Target, an iron-sulfur cluster assembly accessory protein from an Archaeoglobi archaeon: MVSISEEAIEEIKNVMEAEGLENSYLRIYISGVNCSGVQFGLALDDEVREGDVKTEIGGINVVYEEILEDYLKDIEISVIDTEFGKRFLIKTSSPDFCGSCGGC

Starting nanobody (VHH): QVQLVESGGGLVQAGDSLRLACAASGITSSIKIMGWFRQAPGKEREYIARISRNGGSTYYADSVKGRYTISRDNAKNTAYLQMNSLKPEDTANYYCAAGSRYLPVGPDYGFQYWGQGTQVTVSS

Predicted starting complex, target first:
């Protein structure tokens, strides 16, 4: 299933609290596709839509479209500190999308 | 659709202050974050500051921390960048950015809308 590191959970909760969004959903979505595979994004959303899967991870309500289930089976969401602020990393074991790309 | 227009750039002396403004228009209710980037000639674009809608979360790059202050007036849909103690290395084209996401992932800092840029030149 989706896993979220303790540090990532804490940062998401801190953002929610700072913005008054404690009742929002963490939405996982596809932001793009490249040679490394599917790229994911994170959003704070106040709706659950038809075709969404809803779950809870570390006290955070998580939603995503059901069609993404296979892509999200083994994803790991983490956060790092950078010179430019905190940045989320989403690691996946999804199949290599660029079968004809030599340099992935 | 959101449009962003920067203003307040110009030529200043080292040690001077300058205040940039970024006015948003269009569907501004979707804007959750606003930020500033800069790009010096021959360099990659640098992410320098961000502010959330409620002002509860801010970010500053180390290169500007303590000298730059980002603020936001939601009634005017405008973000401001106060730049103090300017140095020649701050010379760059400054871009405003806005987005609908609070949680940056990978190279995606959550910004979808970009201004045209305003030039800041700091002479010694």
């Amino acid at each position: 299933m989706v896993s979220i590191s303790e540090e990532a959970i804490e940062e998401i909760k801190n953002v929610m609290e700072a913005e008054g969004l404690e009742n929002s959903y963490l939405r996982i979505y596809i932001s793009g596709v490249n040679c490394s595979g599917v790229q994911f994004g994170l959003a704070l959303d106040d709706e659950v839509r038809e075709g969404d899967v809803k779950t809870e991870i570390g006290g955070i309500n998580v939603v995503y479209e059901e069609i993404l289930e296979d892509y999200l089976k083994d994803i790991e969401i983490s956060v790092i500190d950078t010179e430019f602020g905190k940045r989320f990393l989403i690691k996946t074991s999804s199949p290599d999308f660029c079968g004809s790309c030599g340099g992935c | 659709q959101v449009q962003l227009v920067e203003s307040g750039g110009g030529l200043v002396q080292a040690g001077d202050s300058l205040r940039l403004a970024c006015a948003a228009s269009g569907i501004t209710s979707s804007i959750k974050i606003m930020g500033w980037f800069r790009q010096a000639p021959g360099k990659e674009r640098e992410y320098i500051a961000r502010i959330s809608r409620n002002g509860g979360s801010t970010y500053y790059a180390d290169s500007v921390k303590g000298r730059y202050t980002i603020s936001r007036d939601n009634a005017k849909n405008t973000a401001y960048l106060q730049m103090n103690s300017l140095k020649p290395e701050d010379t760059a084209n400054y871009y405003c950015a806005a987005g609908s996401r609070y949680l940056p992932v990978g190279p995606d800092y959550g910004f979808q809308y970009w201004g045209q840029g305003t030039q800041v030149t700091v002479s010694s």

In the starting model, the nanobody's CDR3 lay across a hydrophobic patch formed by the target's Val15, Leu42, Leu44, Phe88 and Ile90, and made backbone hydrogen bonds with the strand carrying Phe88. CDR2 reached Glu19 on a target helix, while the binder's Tyr47, Tyr59 and Ala61 gathered around Phe84 in a target loop. Numbering runs sequentially along each chain and follows no antibody scheme. All structures and binding outcomes here were computed, and none was measured in a lab.

Step 1 was P104G, at a CDR3 proline whose backbone hydrogen-bonded to that of target Phe88. The substitution was predicted to weaken binding, and the variant could not be placed reliably on the target. Glycine can make the same backbone bond, so the likely cost was the loss of the ring that held the loop in shape.

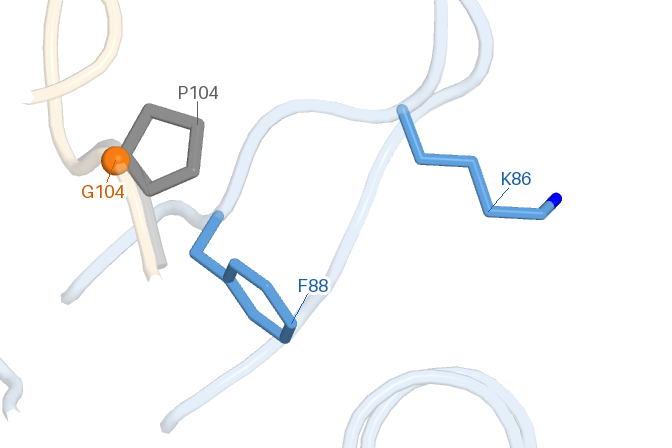
P104G beside target Lys86 and Phe88, with the old side chain in gray, the new one in orange and target residues in blue. Dashes in these pictures mark polar contacts in a single prediction; the text goes by what most predictions agree on, which may be fewer bonds.

Step 2 tried G56V+Y102M. In CDR2, Gly56 only grazed target Ala18 and Glu19, whereas Tyr102 in CDR3 rested against Val15, Glu19, Leu21 and Leu44. This variant was a poorer predicted binder, with no dependable model of the complex. Methionine may have covered the patch less well than a flat ring, or valine may have strained the CDR2 turn; the effects could not be separated.

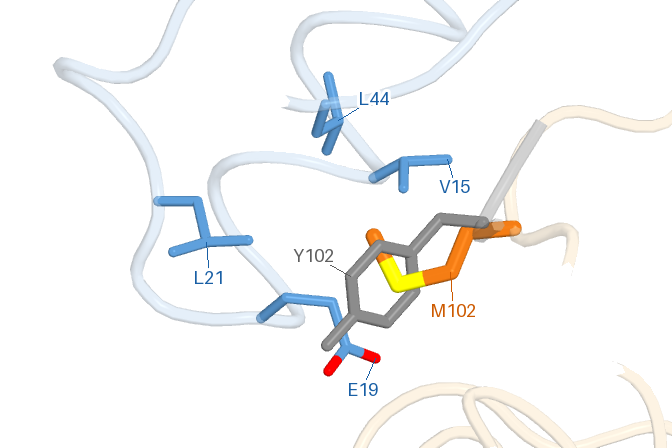
Y102M with target Val15, Glu19, Leu21 and Leu44.

Step 3, R101K, changed a CDR3 arginine that lay against target Tyr29 and hydrogen-bonded to it. Predicted binding was essentially unchanged, and the starting sequence remained the working design. Lysine hardly reached Tyr29, and binder Tyr102 lost contact with target Val15, which suggested that neither interaction was worth much.

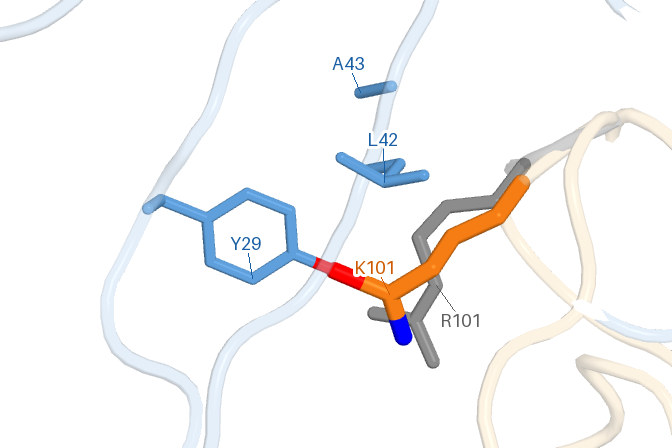
R101K with target Tyr29, Leu42 and Ala43.

In step 4, G106P replaced a CDR3 glycine that was paired, backbone to backbone, with target Phe88. The variant ranked worse, and its binding mode was uncertain. Proline lacks an amide hydrogen and restricts backbone angles, and either could have spoiled the pairing.

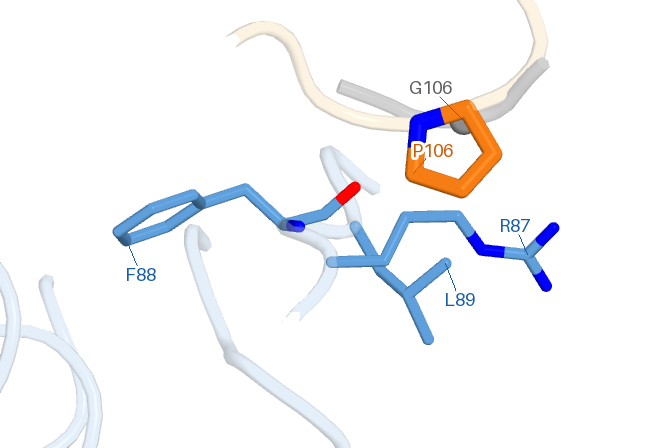
G106P laid onto the earlier design's pose, with target Arg87, Phe88 and Leu89.

Step 5 made D108N, at a CDR3 position with no persistent target contact. It was predicted to strengthen binding and entered the working design. Asn108 made no steady contact either, but the interface shifted. Binder Ser57 gained a hydrogen bond to target Glu19, Arg101 met target Ala43, and Pro104 settled against target Phe88. Meanwhile, the binder's Asn54 lost its bond to the Glu19 backbone, and its Tyr102 and Val105 left target Val15 and Gly41, respectively. Removing a negative charge may have helped against this acidic target, though the contacts offered no direct explanation.

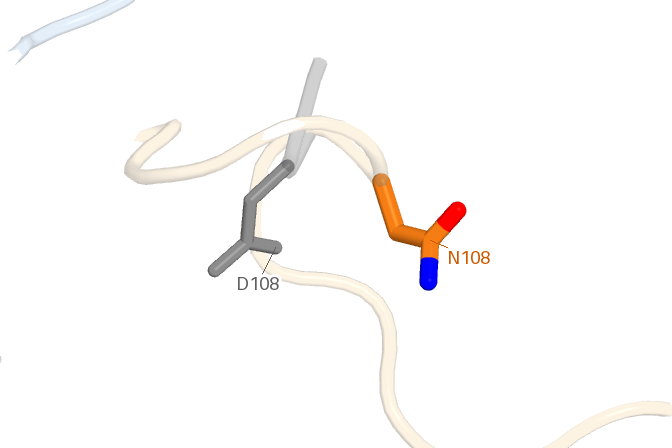
D108N, with the old binder laid onto the new pose and no target residue near enough to draw.

Step 6, S52D+S57F, replaced two CDR2 serines that both hydrogen-bonded to target Glu19. The pair was predicted to diminish binding sharply, and no trustworthy complex emerged. Aspartate would put a negative charge beside the glutamate, and phenylalanine would swap a hydroxyl for a bulky ring, so either could have been responsible.

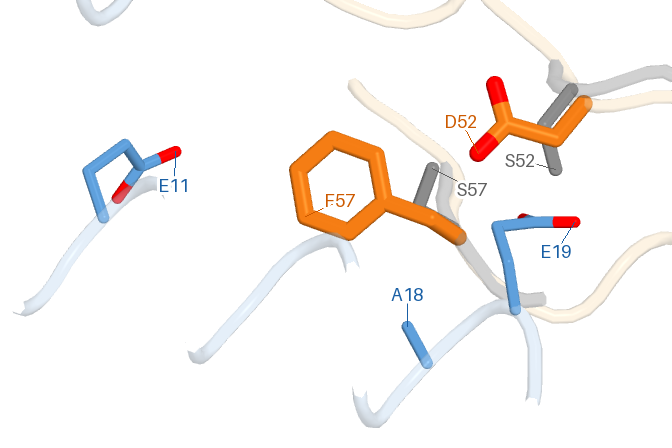
S52D+S57F with target Glu11, Ala18 and Glu19.

Step 7 combined S52R+Y102E. Ser52 bonded to target Glu19, and Tyr102 leaned on Glu19, Leu21 and Leu44. The result ranked far worse than the working design, leaving its contacts unresolved. Glutamate was probably a poor match for two leucines and another glutamate. Arginine had the complementary charge for Glu19 but may have been too long for the serine's place.

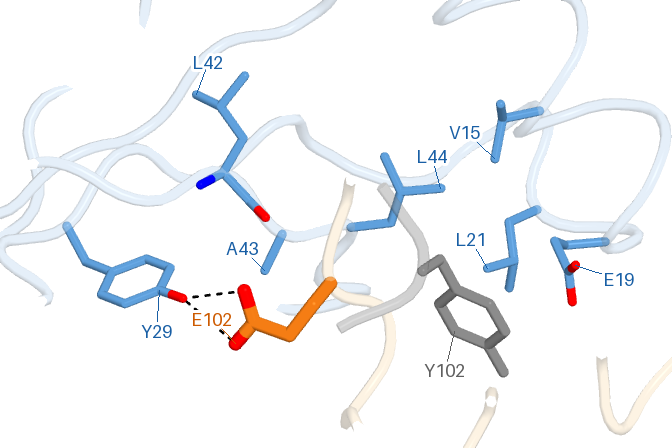
Y102E with target Val15, Glu19, Leu21, Tyr29, Leu42, Ala43 and Leu44.

Step 8 was S100R, at a CDR3 serine that did not consistently touch the target. The variant was predicted to bind more weakly and had no well-defined placement. Contacts did not explain this, although a large side chain may have disturbed the loop. Adding positive charge was evidently no general recipe for this acidic target.

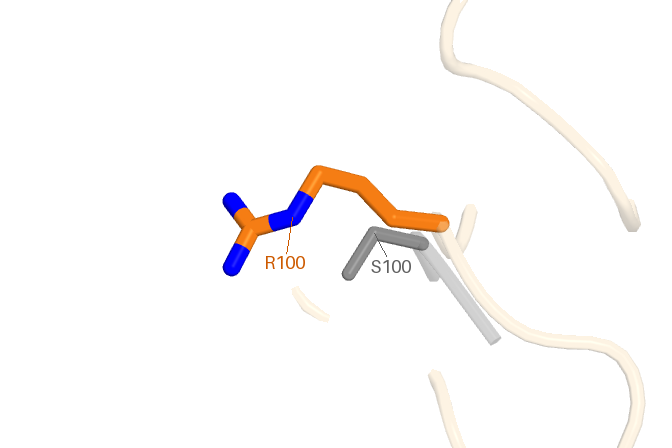
S100R, with no target residue close enough to be shown.

In step 9, P104M+G106R changed both CDR3 residues that bonded to the backbone of target Phe88, against which the proline also rested. This gave a much poorer predicted binder, without a credible bound structure. Long side chains in place of proline and glycine plausibly altered the loop geometry needed for strand pairing.

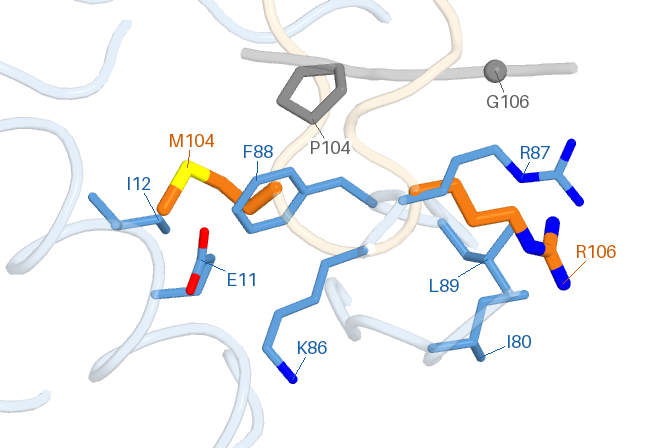
P104M+G106R laid onto the earlier design's pose, with target Glu11, Ile12, Ile80, Lys86, Arg87, Phe88 and Leu89.

Step 10 tested P104L, at the same proline that touched and bonded to target Phe88. It ranked worse, and the model could not settle on a pose. Leucine is amply hydrophobic, so together with the glycine result this pointed to proline's shape and rigidity as the useful properties.

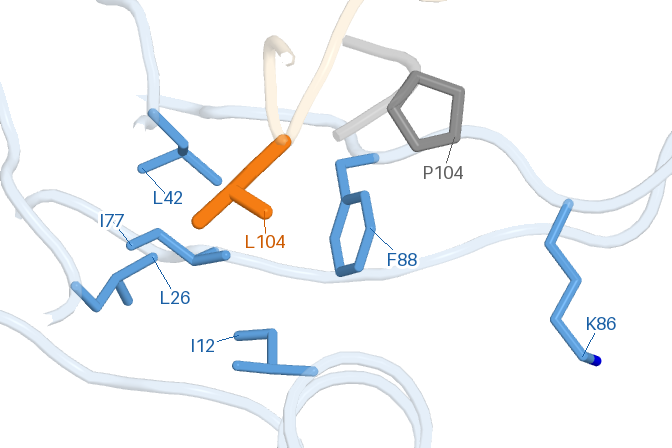
P104L laid onto the earlier design's pose, with target Ile12, Leu26, Leu42, Ile77, Lys86 and Phe88.

Step 11, L103F, changed the CDR3 leucine nestled among target Val15, Leu42, Leu44 and Phe88. The substitution was predicted to weaken binding. No new contacts could be assigned with confidence, but a pocket that suited leucine may have had too little room for a rigid aromatic ring.

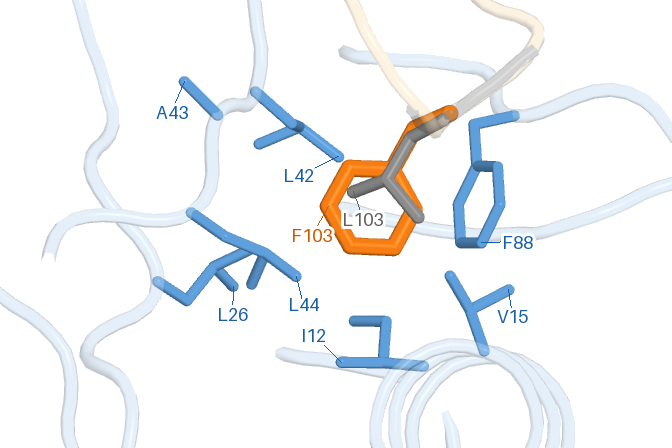
L103F with target Ile12, Val15, Leu26, Leu42, Ala43, Leu44 and Phe88.

Step 12 made R101S, where the arginine hydrogen-bonded to target Tyr29 and touched Ala43. This variant was predicted to bind more tightly and became the working design. Ser101 bonded to the backbone of target Leu42, binder Val105 gained contact with target Ile90, and the backbone of Gly106 picked up a bond to target Arg87. Since lysine had been neutral here, the likely advantage was a short polar side chain that let CDR3 sit snugly against the strands.

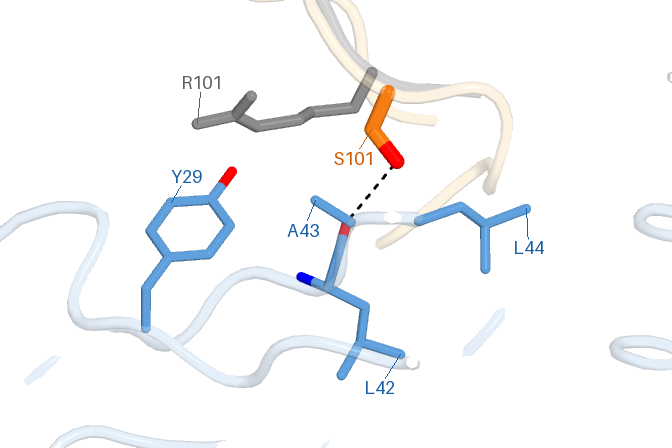
R101S with target Tyr29, Leu42, Ala43 and Leu44.

Step 13 repeated P104L, now alongside Ser101, with the proline still touching target Phe88 and bonded to its backbone. It ranked far worse and yielded no reliable complex. The loop apparently still depended on proline's constraint.

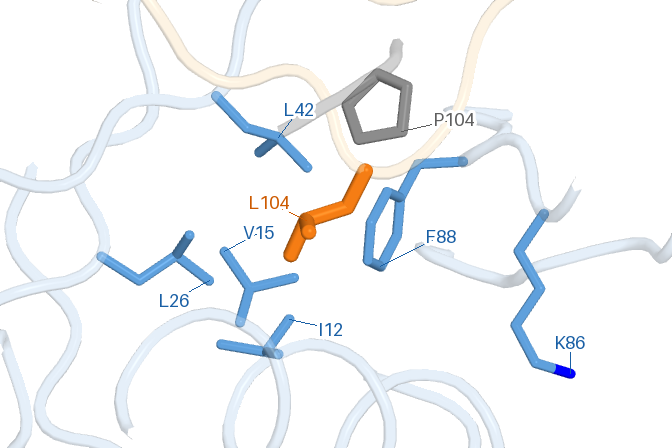
P104L laid onto the earlier design's pose, with target Ile12, Val15, Leu26, Leu42, Lys86 and Phe88.

Step 14 was G106S, at the glycine whose backbone now bonded to both target Arg87 and Phe88. It was predicted to diminish binding greatly, and the bound arrangement was unclear. Unlike proline, serine keeps the amide hydrogen, so the position probably needed glycine's tiny size or its unusual backbone angles.

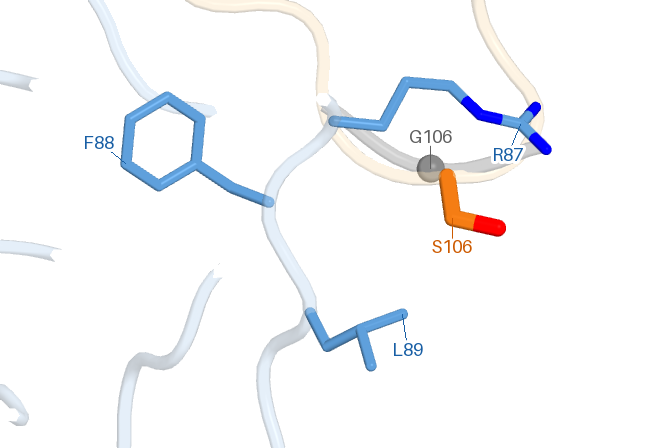
G106S with target Arg87, Phe88 and Leu89.

Step 15 paired N54R+V105Y. In the working design at that point, Asn54 in CDR2 touched target Glu19 and again bonded to its backbone, while Val105 in CDR3 sat against target Leu42, Phe88 and Ile90. The pair was predicted to boost binding, and both substitutions were kept. Arg54 bonded to the backbones of target Glu19 and Gly20 and lay along Glu19 and Leu21. Tyr105 covered target Gly41 and Leu42 and hydrogen-bonded to Tyr29. Arginine's reach may have suited the end of the helix, and tyrosine may have filled the space over Gly41, but neither was tested alone.

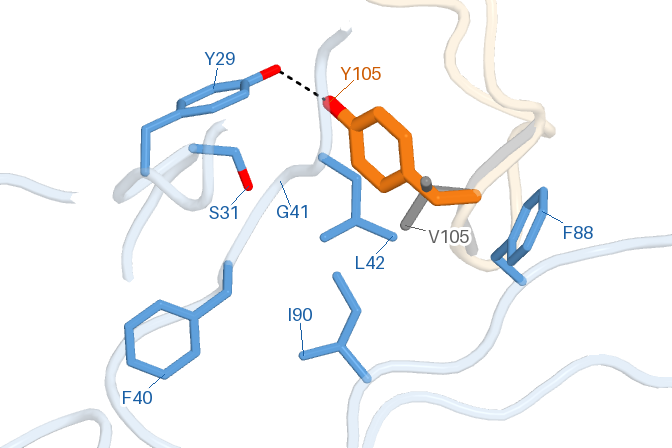
V105Y with target Tyr29, Ser31, Phe40, Gly41, Leu42, Phe88 and Ile90.

Step 16, Y59M, replaced a CDR2 tyrosine that rested on target Phe84. The variant was a better predicted binder and was carried forward. Met59 kept that contact, binder Ala61 joined it on Phe84, and the binder's Tyr105 and Tyr109 reached target Ile90 and Thr82, respectively, although Tyr102 lost target Leu44. Flexible methionine perhaps fitted around the phenyl ring more easily, letting its neighbors close in.

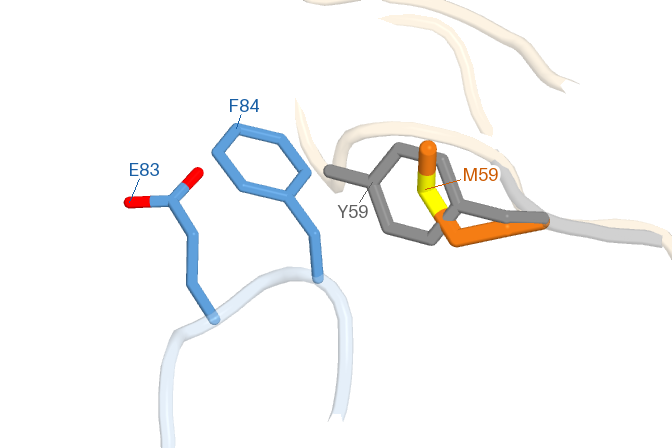
Y59M with target Glu83 and Phe84.

Step 17 tried S101R+G110S, both in CDR3. Ser101 bonded to the backbone of target Leu42 and touched Ala43, while Gly110 had no lasting target contact. The variant was predicted to bind far more weakly and could not be positioned with confidence. Restoring arginine presumably undid the fit gained in step 12, though losing the glycine could also have distorted the loop.

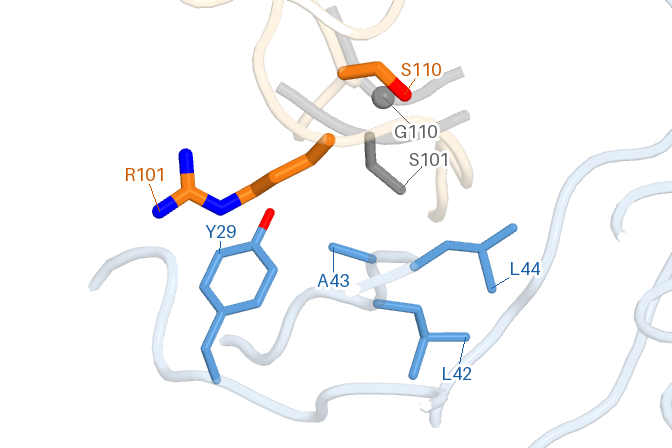
S101R+G110S with target Tyr29, Leu42, Ala43 and Leu44.

The best design came from step 16, carried N54R+Y59M+R101S+V105Y+D108N, and ranked far better than the start, with a confidently modelled interface: QVQLVESGGGLVQAGDSLRLACAASGITSSIKIMGWFRQAPGKEREYIARISRRGGSTMYADSVKGRYTISRDNAKNTAYLQMNSLKPEDTANYYCAAGSSYLPYGPNYGFQYWGQGTQVTVSS

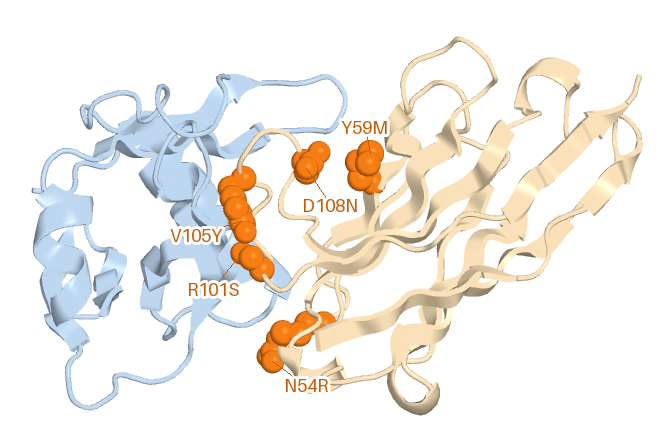
The whole final complex, with the target in pale blue, the binder in pale orange and side chains that differ from the start as orange spheres.

Overall, the predictions favored a CDR3 that paired with the target's Phe88 strand through Pro104 and Gly106 and placed Leu103 in the adjacent hydrophobic pocket. Around that core they favored a small polar residue at binder position 101, facing the Leu42 backbone, and neutral asparagine over aspartate at 108. Tyr105 near target Tyr29 and Arg54 near target Glu19 and Gly20 were favored as a pair. The best model also kept binder Ser52 as a hydrogen-bond donor to Glu19 and Tyr102 against target Leu21, and surrounded target Phe84 with Tyr47, Met59, Ala61 and Tyr109.

The predictions argued against replacing the binder's Pro104 or Gly106, enlarging Leu103 to phenylalanine, or putting arginine at 100 or 101. Charged residues at 52, bulk at 56 or 57, and loss of the Tyr102 ring also looked best avoided, though that evidence came only from paired substitutions.